# Fitting a nanobody to a peptidyl-prolyl isomerase

The nanobody covers a patch of strands and loops on a Bacteroidota peptidyl-prolyl cis-trans isomerase, where nonpolar side chains lie among polar and charged ones. All structures and binding outcomes here are computed, not measured.

Target: MITTASGLQYKTLKEGTGDKAKSGDEVFIHETMSYRNDSLLFDSRTLPTPVKVLIGGNQAIKGVDEGLRGMQQGEIRKMIVPPALSKRSGNPTFPHPDSVLVYEVELIEIVK

Starting nanobody: DVQLQESGGGSVQAGGSLTLSCTASGLIFSIYNMGWYRQAPGKERELIATIGFDGLIWYKDSVQGRFIITRDNTGDNTKSTVTLQMNRLKPEDTAVYYCNTKDRKTKKQTWGQGTRVTVSS

Numbering is sequential along each chain, not by an antibody scheme. Initially CDR2 supplies most contacts. Its F53 meets target P95, D54 hydrogen-bonds to target Y103, L56 lies against target E31 and V51, and W58 covers target L47, P48 and V51 while hydrogen-bonding to T49.

Mutations are always in the binder. Each variant is built from and compared with the working design, the best so far.

## 1. Y32M/G55D/L56K/I57S

Problem: What does Y32M in CDR1 do together with G55D/L56K/I57S in CDR2?

Solution: Predicted binding is much weaker, and the starting design stays. No reliable binding arrangement emerges. Charges replace G55, whose backbone hydrogen-bonds to target R88, and the nonpolar L56, but no single mutation can be blamed.

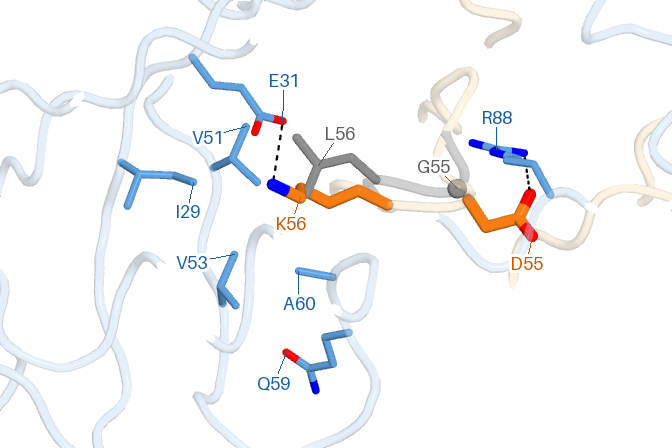
L56K and G55D near target E31, V51 and R88, with old side chains gray, new ones orange and target residues blue. Only one of the repeated predictions is pictured each time, with dashes for its possible hydrogen bonds; only those that persist from model to model count as bonds in the text.

## 2. F53I

Problem: How does F53I, an aromatic-to-branched swap in CDR2, fare?

Solution: It outperforms in silico and becomes the working design. Isoleucine keeps target P95, adds M33 and makes a backbone hydrogen bond to N91. The smaller side chain may settle in better, although binder N33 and D54 lose target F42 and F94, respectively.

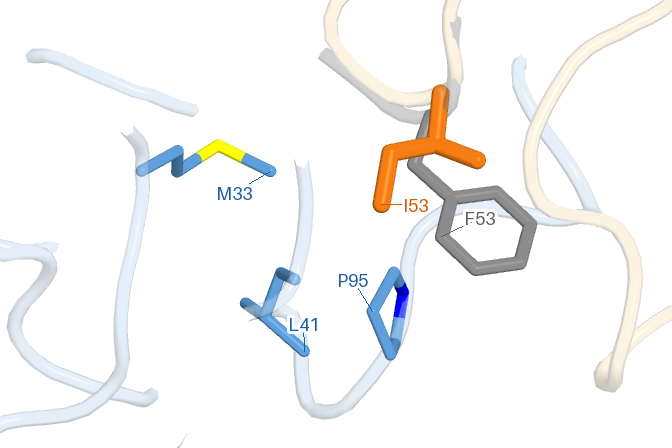
F53I with target M33, L41 and P95.

## 3. G55S

Problem: What happens when G55S adds a small polar side chain to CDR2?

Solution: The modelled interface deteriorates, so glycine stays. G55 only grazes target Q59 and R88, whereas serine makes a backbone hydrogen bond to R88. That does not explain the loss; perhaps the loop needs glycine's flexibility.

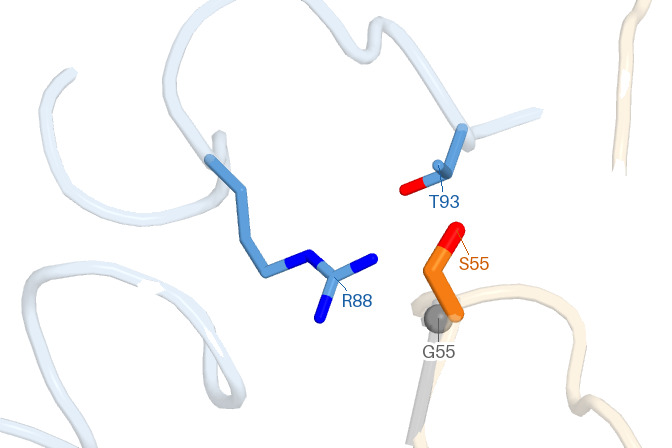
G55S with target R88 and T93.

## 4. Y32K/I53L/D54Q/R104N

Problem: What comes of changing all three CDRs with Y32K/I53L/D54Q/R104N?

Solution: The variant underperforms badly in silico and is dropped. Lysine loses Y32's contacts with target L41, F42 and D43. Leucine trades target M33, P95 and N91 for F94, and glutamine gives up the hydrogen bond to target Y103. Binder N104 gains a hydrogen bond to the target's L41 backbone, but the individual effects cannot be separated.

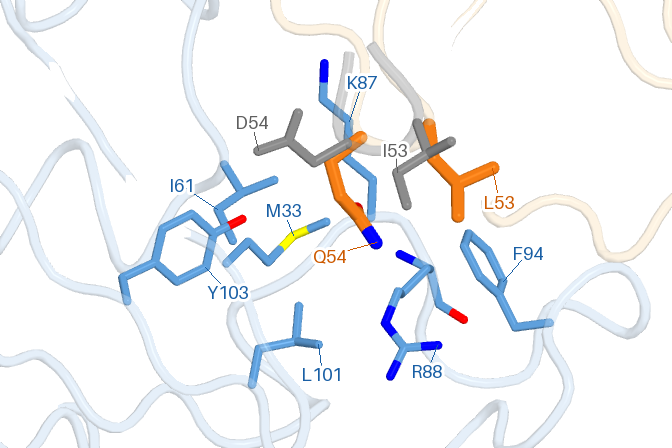
D54Q and I53L with target M33, I61, R88, F94 and Y103.

## 5. G52L

Problem: How does G52L, placing a nonpolar side chain in CDR2, affect the complex?

Solution: Predicted binding is stronger, and G52L is carried forward. Glycine has no lasting contact, while leucine reaches target F42 and L47, probably burying greasy surface. Binder L56 also shifts from target E31 toward V53 and Q59, and the binder's framework L47 leaves target P48.

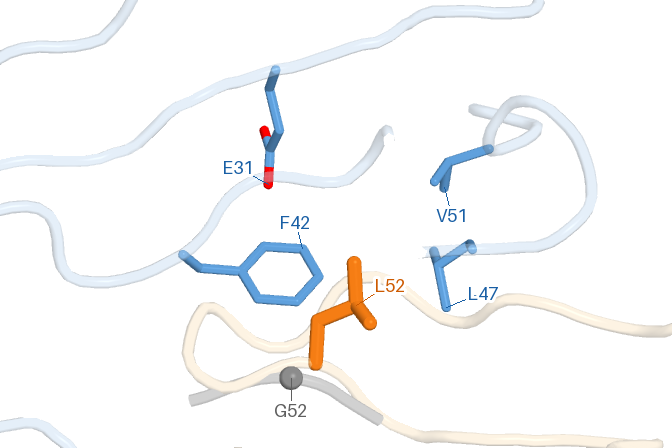
G52L with target F42, L47 and V51.

## 6. L56Y

Problem: What does a phenol ring do in CDR2, through L56Y?

Solution: The modelled interface deteriorates sharply, and leucine stays. Tyrosine gives up target V51 and V53 for I29 and E31, hydrogen-bonding to E31. The new bond apparently cannot make up for a poorer fit.

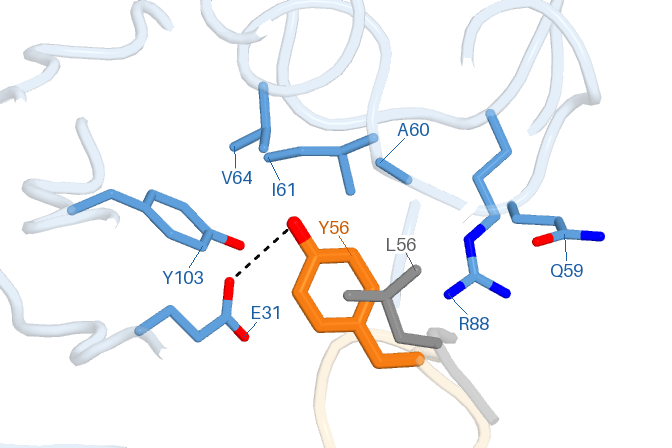
L56Y with target E31, Q59 and A60.

## 7. F29S/I31L/R104F/K105E

Problem: What follows from F29S/I31L in CDR1 plus R104F/K105E in CDR3?

Solution: The modelled interface improves, and all four mutations enter the working design. None of the replaced residues holds a steady contact. Now binder L31 meets target P95, and F104 lies against target L41 and F42, while S29 and E105 remain unengaged. Binder L52 adds target V51, and I53 trades target P95 for L41 and F42. Broader nonpolar burial is a plausible cause, though no mutation is isolated.

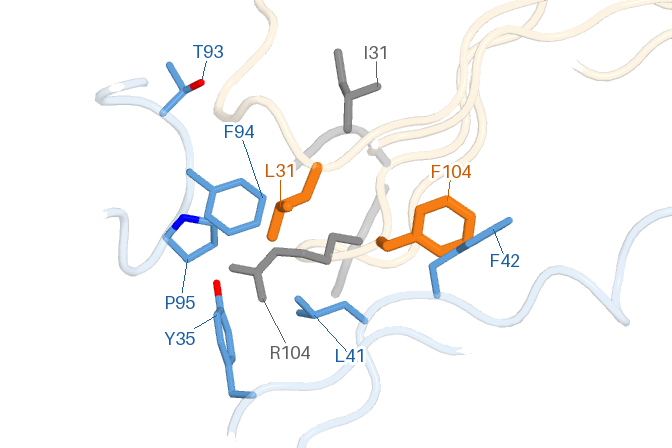
R104F and I31L with target L41, F42 and P95.

## 8. L56F

Problem: How does L56F, a ring without a hydroxyl, fare in CDR2?

Solution: Predicted binding is far weaker, so L56 remains. Phenylalanine keeps target V51, V53 and A60, loses Q59, and reaches I29, E31 and V64. Binder L52 loses target V51. Since tyrosine also does poorly, ring size or shape is the likely trouble.

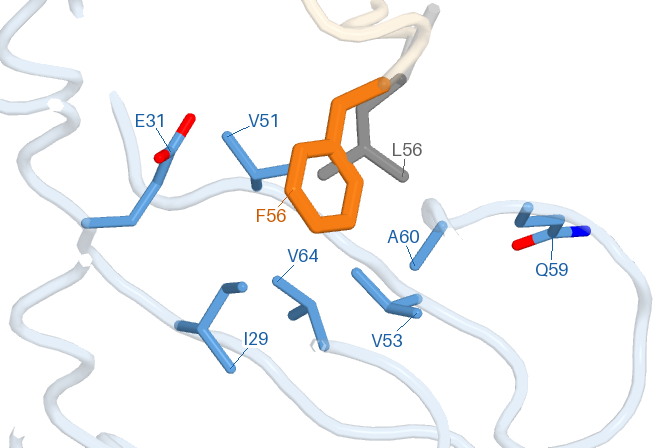
L56F with target I29, E31, V51, V53 and V64.

## 9. I53Y

Problem: What is the effect of I53Y, which returns a ring to this CDR2 position?

Solution: It underperforms in silico and is set aside. Tyrosine keeps target M33 but exchanges L41 and F42 for F94. With the earlier F53I result, this suggests that a compact aliphatic side chain fits better than a ring.

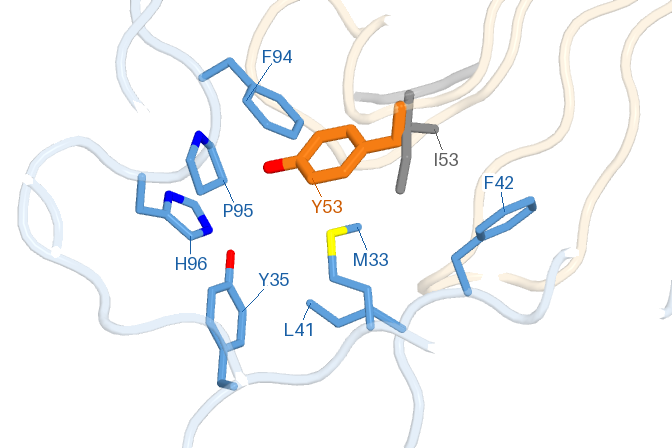
I53Y with target M33, L41, F42 and F94.

## 10. L52Y

Problem: What happens when L52Y enlarges another CDR2 leucine?

Solution: Predicted binding is much weaker, and L52 stays. Tyrosine holds target F42 and L47 but loses V51. Elsewhere, binder L31 loses target P95, I53 loses target L41, and L56 moves from target V53 toward E31. The ring seems to unseat its neighbours.

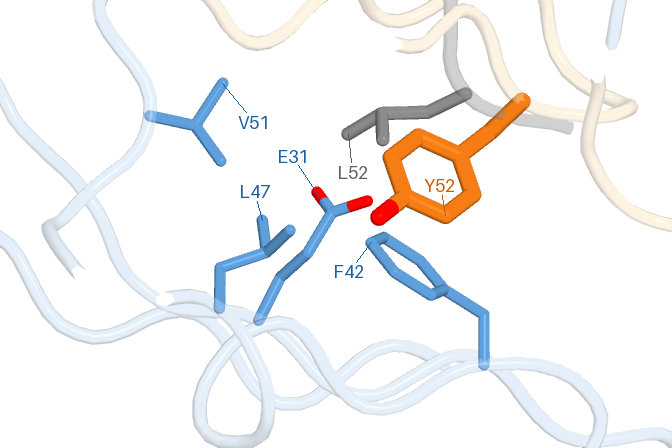
L52Y with target E31, F42, L47 and V51.

## 11. S30M

Problem: What does the longer, nonpolar side chain of S30M do in CDR1?

Solution: Predicted binding is essentially unchanged, so serine stays. S30 brushes target T93 and F94, whereas methionine rests on P95. This contact may be too peripheral to matter.

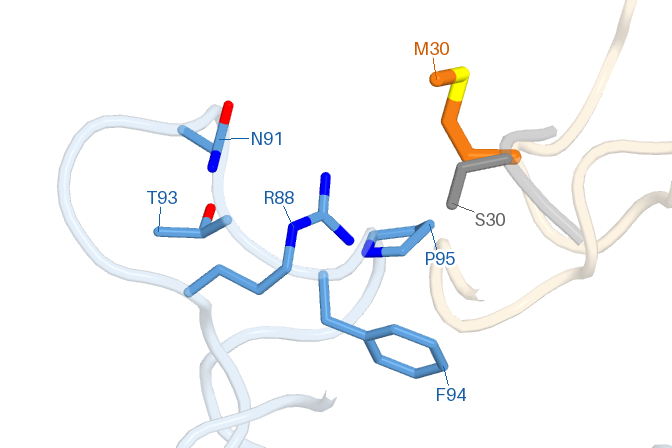
S30M with target T93, F94 and P95.

## 12. S30R

Problem: And a positive charge at the same CDR1 position, S30R?

Solution: The variant performs about equally in silico and is not adopted. Arginine only skims target T93, F94 and P95, while binder L31 adds target L41. Position 30 appears tolerant, probably because it is little buried.

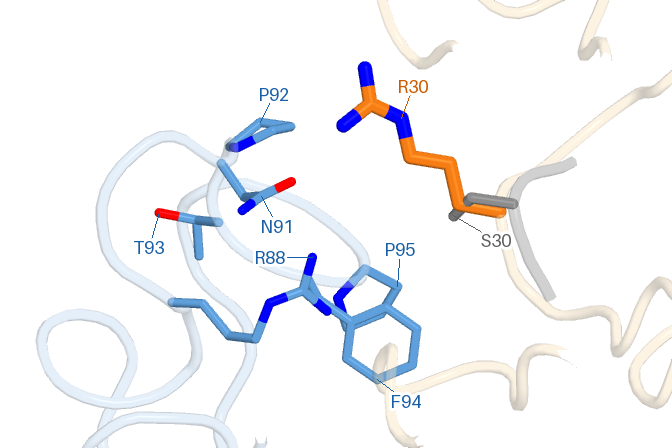
S30R with target T93, F94 and P95.

## 13. S30R/L31I/T50V/L52Y

Problem: How do S30R/L31I in CDR1 and T50V/L52Y in CDR2 behave together?

Solution: The modelled interface deteriorates, and none is kept. Binder R30 and I31 make no lasting contact, and V50, like threonine, just grazes target L47. Y52 again loses target V51, while binder L56 leaves target V53, Q59 and A60 for E31. This resembles L52Y alone, although the setback is smaller.

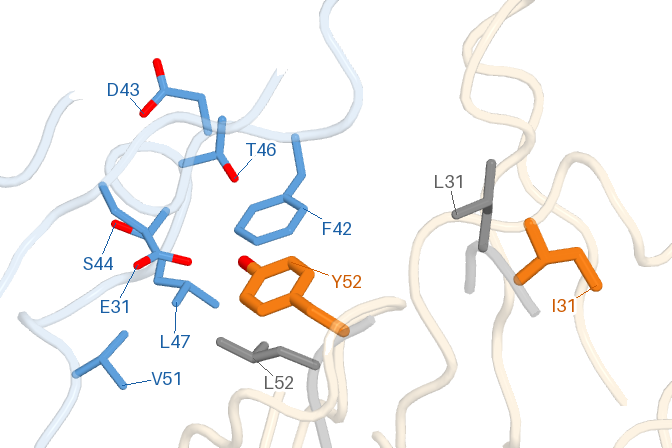
L52Y and L31I with target E31, F42, L47 and V51.

## 14. L31V

Problem: What does shortening a CDR1 side chain with L31V do?

Solution: The modelled interface holds level, and leucine stays. Valine trades target P95 for L41 and H96. Binder E105 gains a hydrogen bond to target Y35, while I53 loses target L41, so gains and losses may cancel.

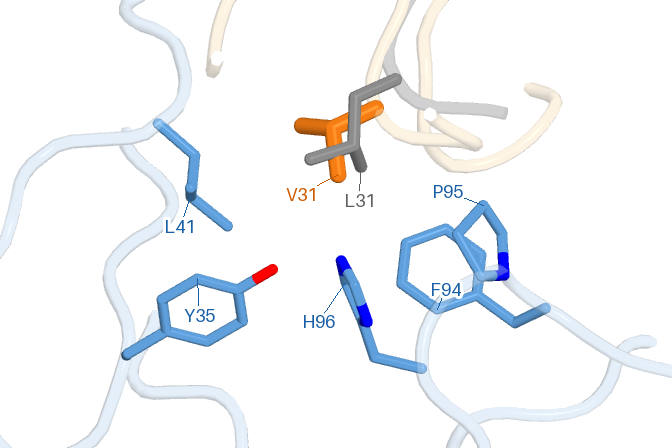
L31V with target Y35, L41, P95 and H96.

## 15. L56Y

Problem: How does L56Y fare now that CDR1 and CDR3 have changed?

Solution: Again it underperforms heavily in silico and is dropped. Tyrosine keeps all of leucine's partners and adds target E31, but binder L52 loses target V51, as with L56F. Touching more of the target need not mean fitting it better.

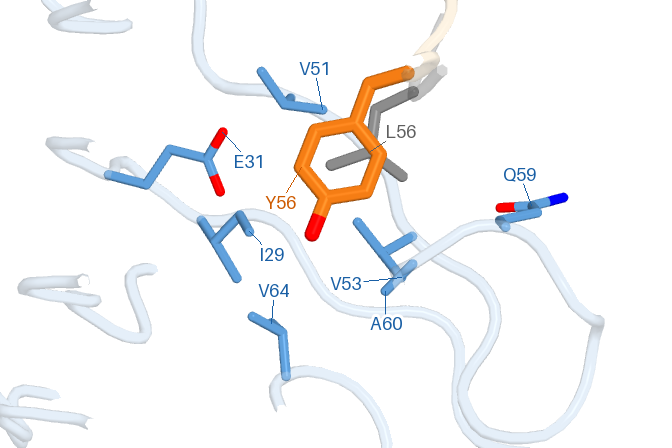
L56Y with target E31, V51, V53, Q59 and A60.

## 16. D54N

Problem: What happens when D54N removes a negative charge from CDR2?

Solution: Predicted binding is weaker, so aspartate stays. D54 sits near the like-charged target E31 and hydrogen-bonds to Y103. Asparagine instead bonds to target E31 and touches F94. The Y103 bond may be worth more than relief from repulsion.

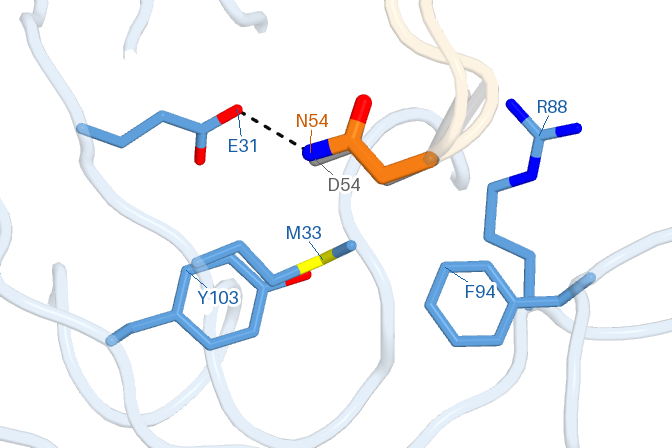
D54N with target E31, F94 and Y103.

## 17. L52H/I53L/W58F/F104I

Problem: What results from L52H/I53L/W58F in CDR2 with F104I in CDR3?

Solution: The variant underperforms in silico and is not kept. The binder shifts on the target. Histidine retains only target F42, leucine moves to target T93, and isoleucine trades target F42 for M33. Lacking tryptophan's ring NH, F58 loses the hydrogen bonds to target T49, as well as contact with V51. Binder D54 also loses target Y103. Any of these changes could contribute.

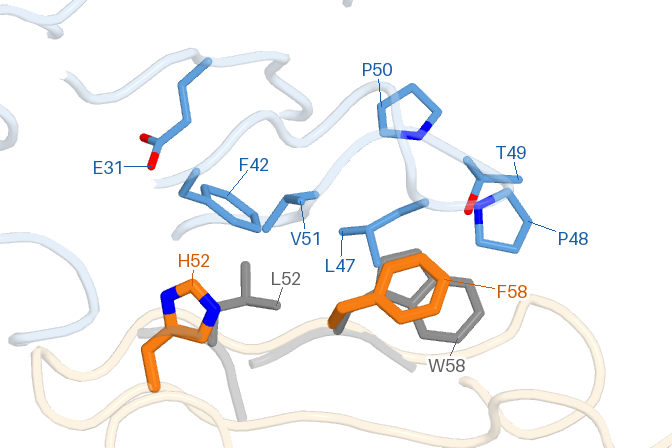
W58F and L52H with target F42, L47, P48, T49 and V51.

## 18. L52D

Problem: What does a negative charge do in CDR2, through L52D?

Solution: Predicted binding is far weaker, and leucine stays. The model finds no dependable placement for the binder. A carboxylate is probably costly to bury against target F42, L47 and V51, where leucine sits.

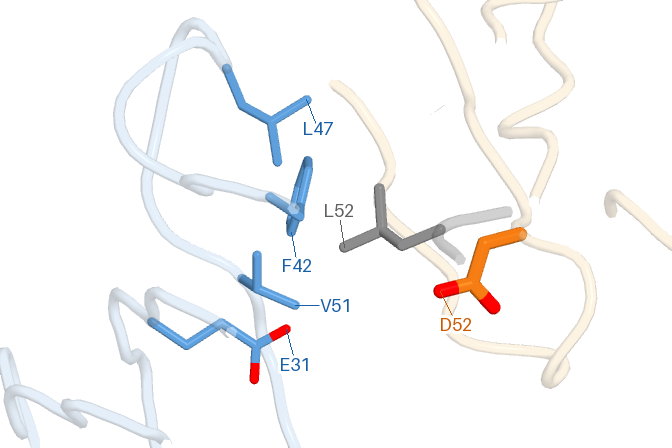
L52D, overlaid on the working design's pose, with target E31, F42, L47 and V51.

## The resulting design

The best design is variant 7, carrying F29S/I31L/G52L/F53I/R104F/K105E. Its interface is modelled with confidence, and its predicted binding is much stronger than the starting nanobody's.

Final nanobody: DVQLQESGGGSVQAGGSLTLSCTASGLISSLYNMGWYRQAPGKERELIATILIDGLIWYKDSVQGRFIITRDNTGDNTKSTVTLQMNRLKPEDTAVYYCNTKDFETKKQTWGQGTRVTVSS

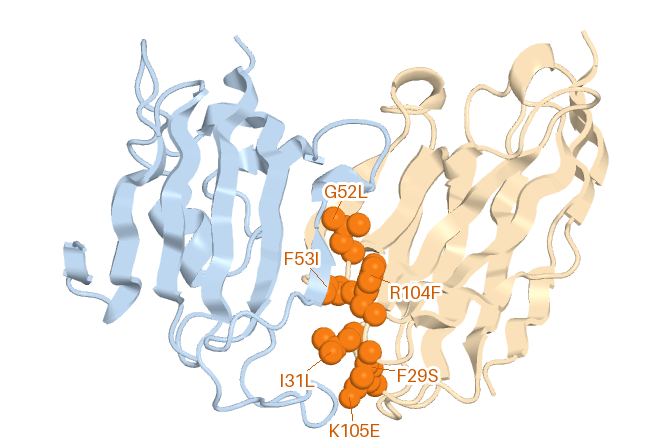
The whole final complex, with the target pale blue, the binder pale orange and side chains that differ from the start as orange spheres.

## What this target wants

The predictions favor a CDR2 built around medium-sized aliphatic side chains: L52 against target F42, L47 and V51; I53 against target M33, L41 and F42; and L56 against target V51, V53, Q59 and A60. They also favor flexible G55, and D54 bonded to target Y103 despite the nearby E31.

Binder W58 supplies a broad ring and hydrogen bonds around target T49, and F104 covers target L41 and F42, though neither is tested alone. Binder position 30 tolerates varied side chains, and 31 accepts leucine or valine.

The predictions argue against aromatic rings at binder positions 52, 53 and 56, a negative charge at 52, an amide at 54 and serine at 55. On this surface, matching shape appears to count for more than adding contacts.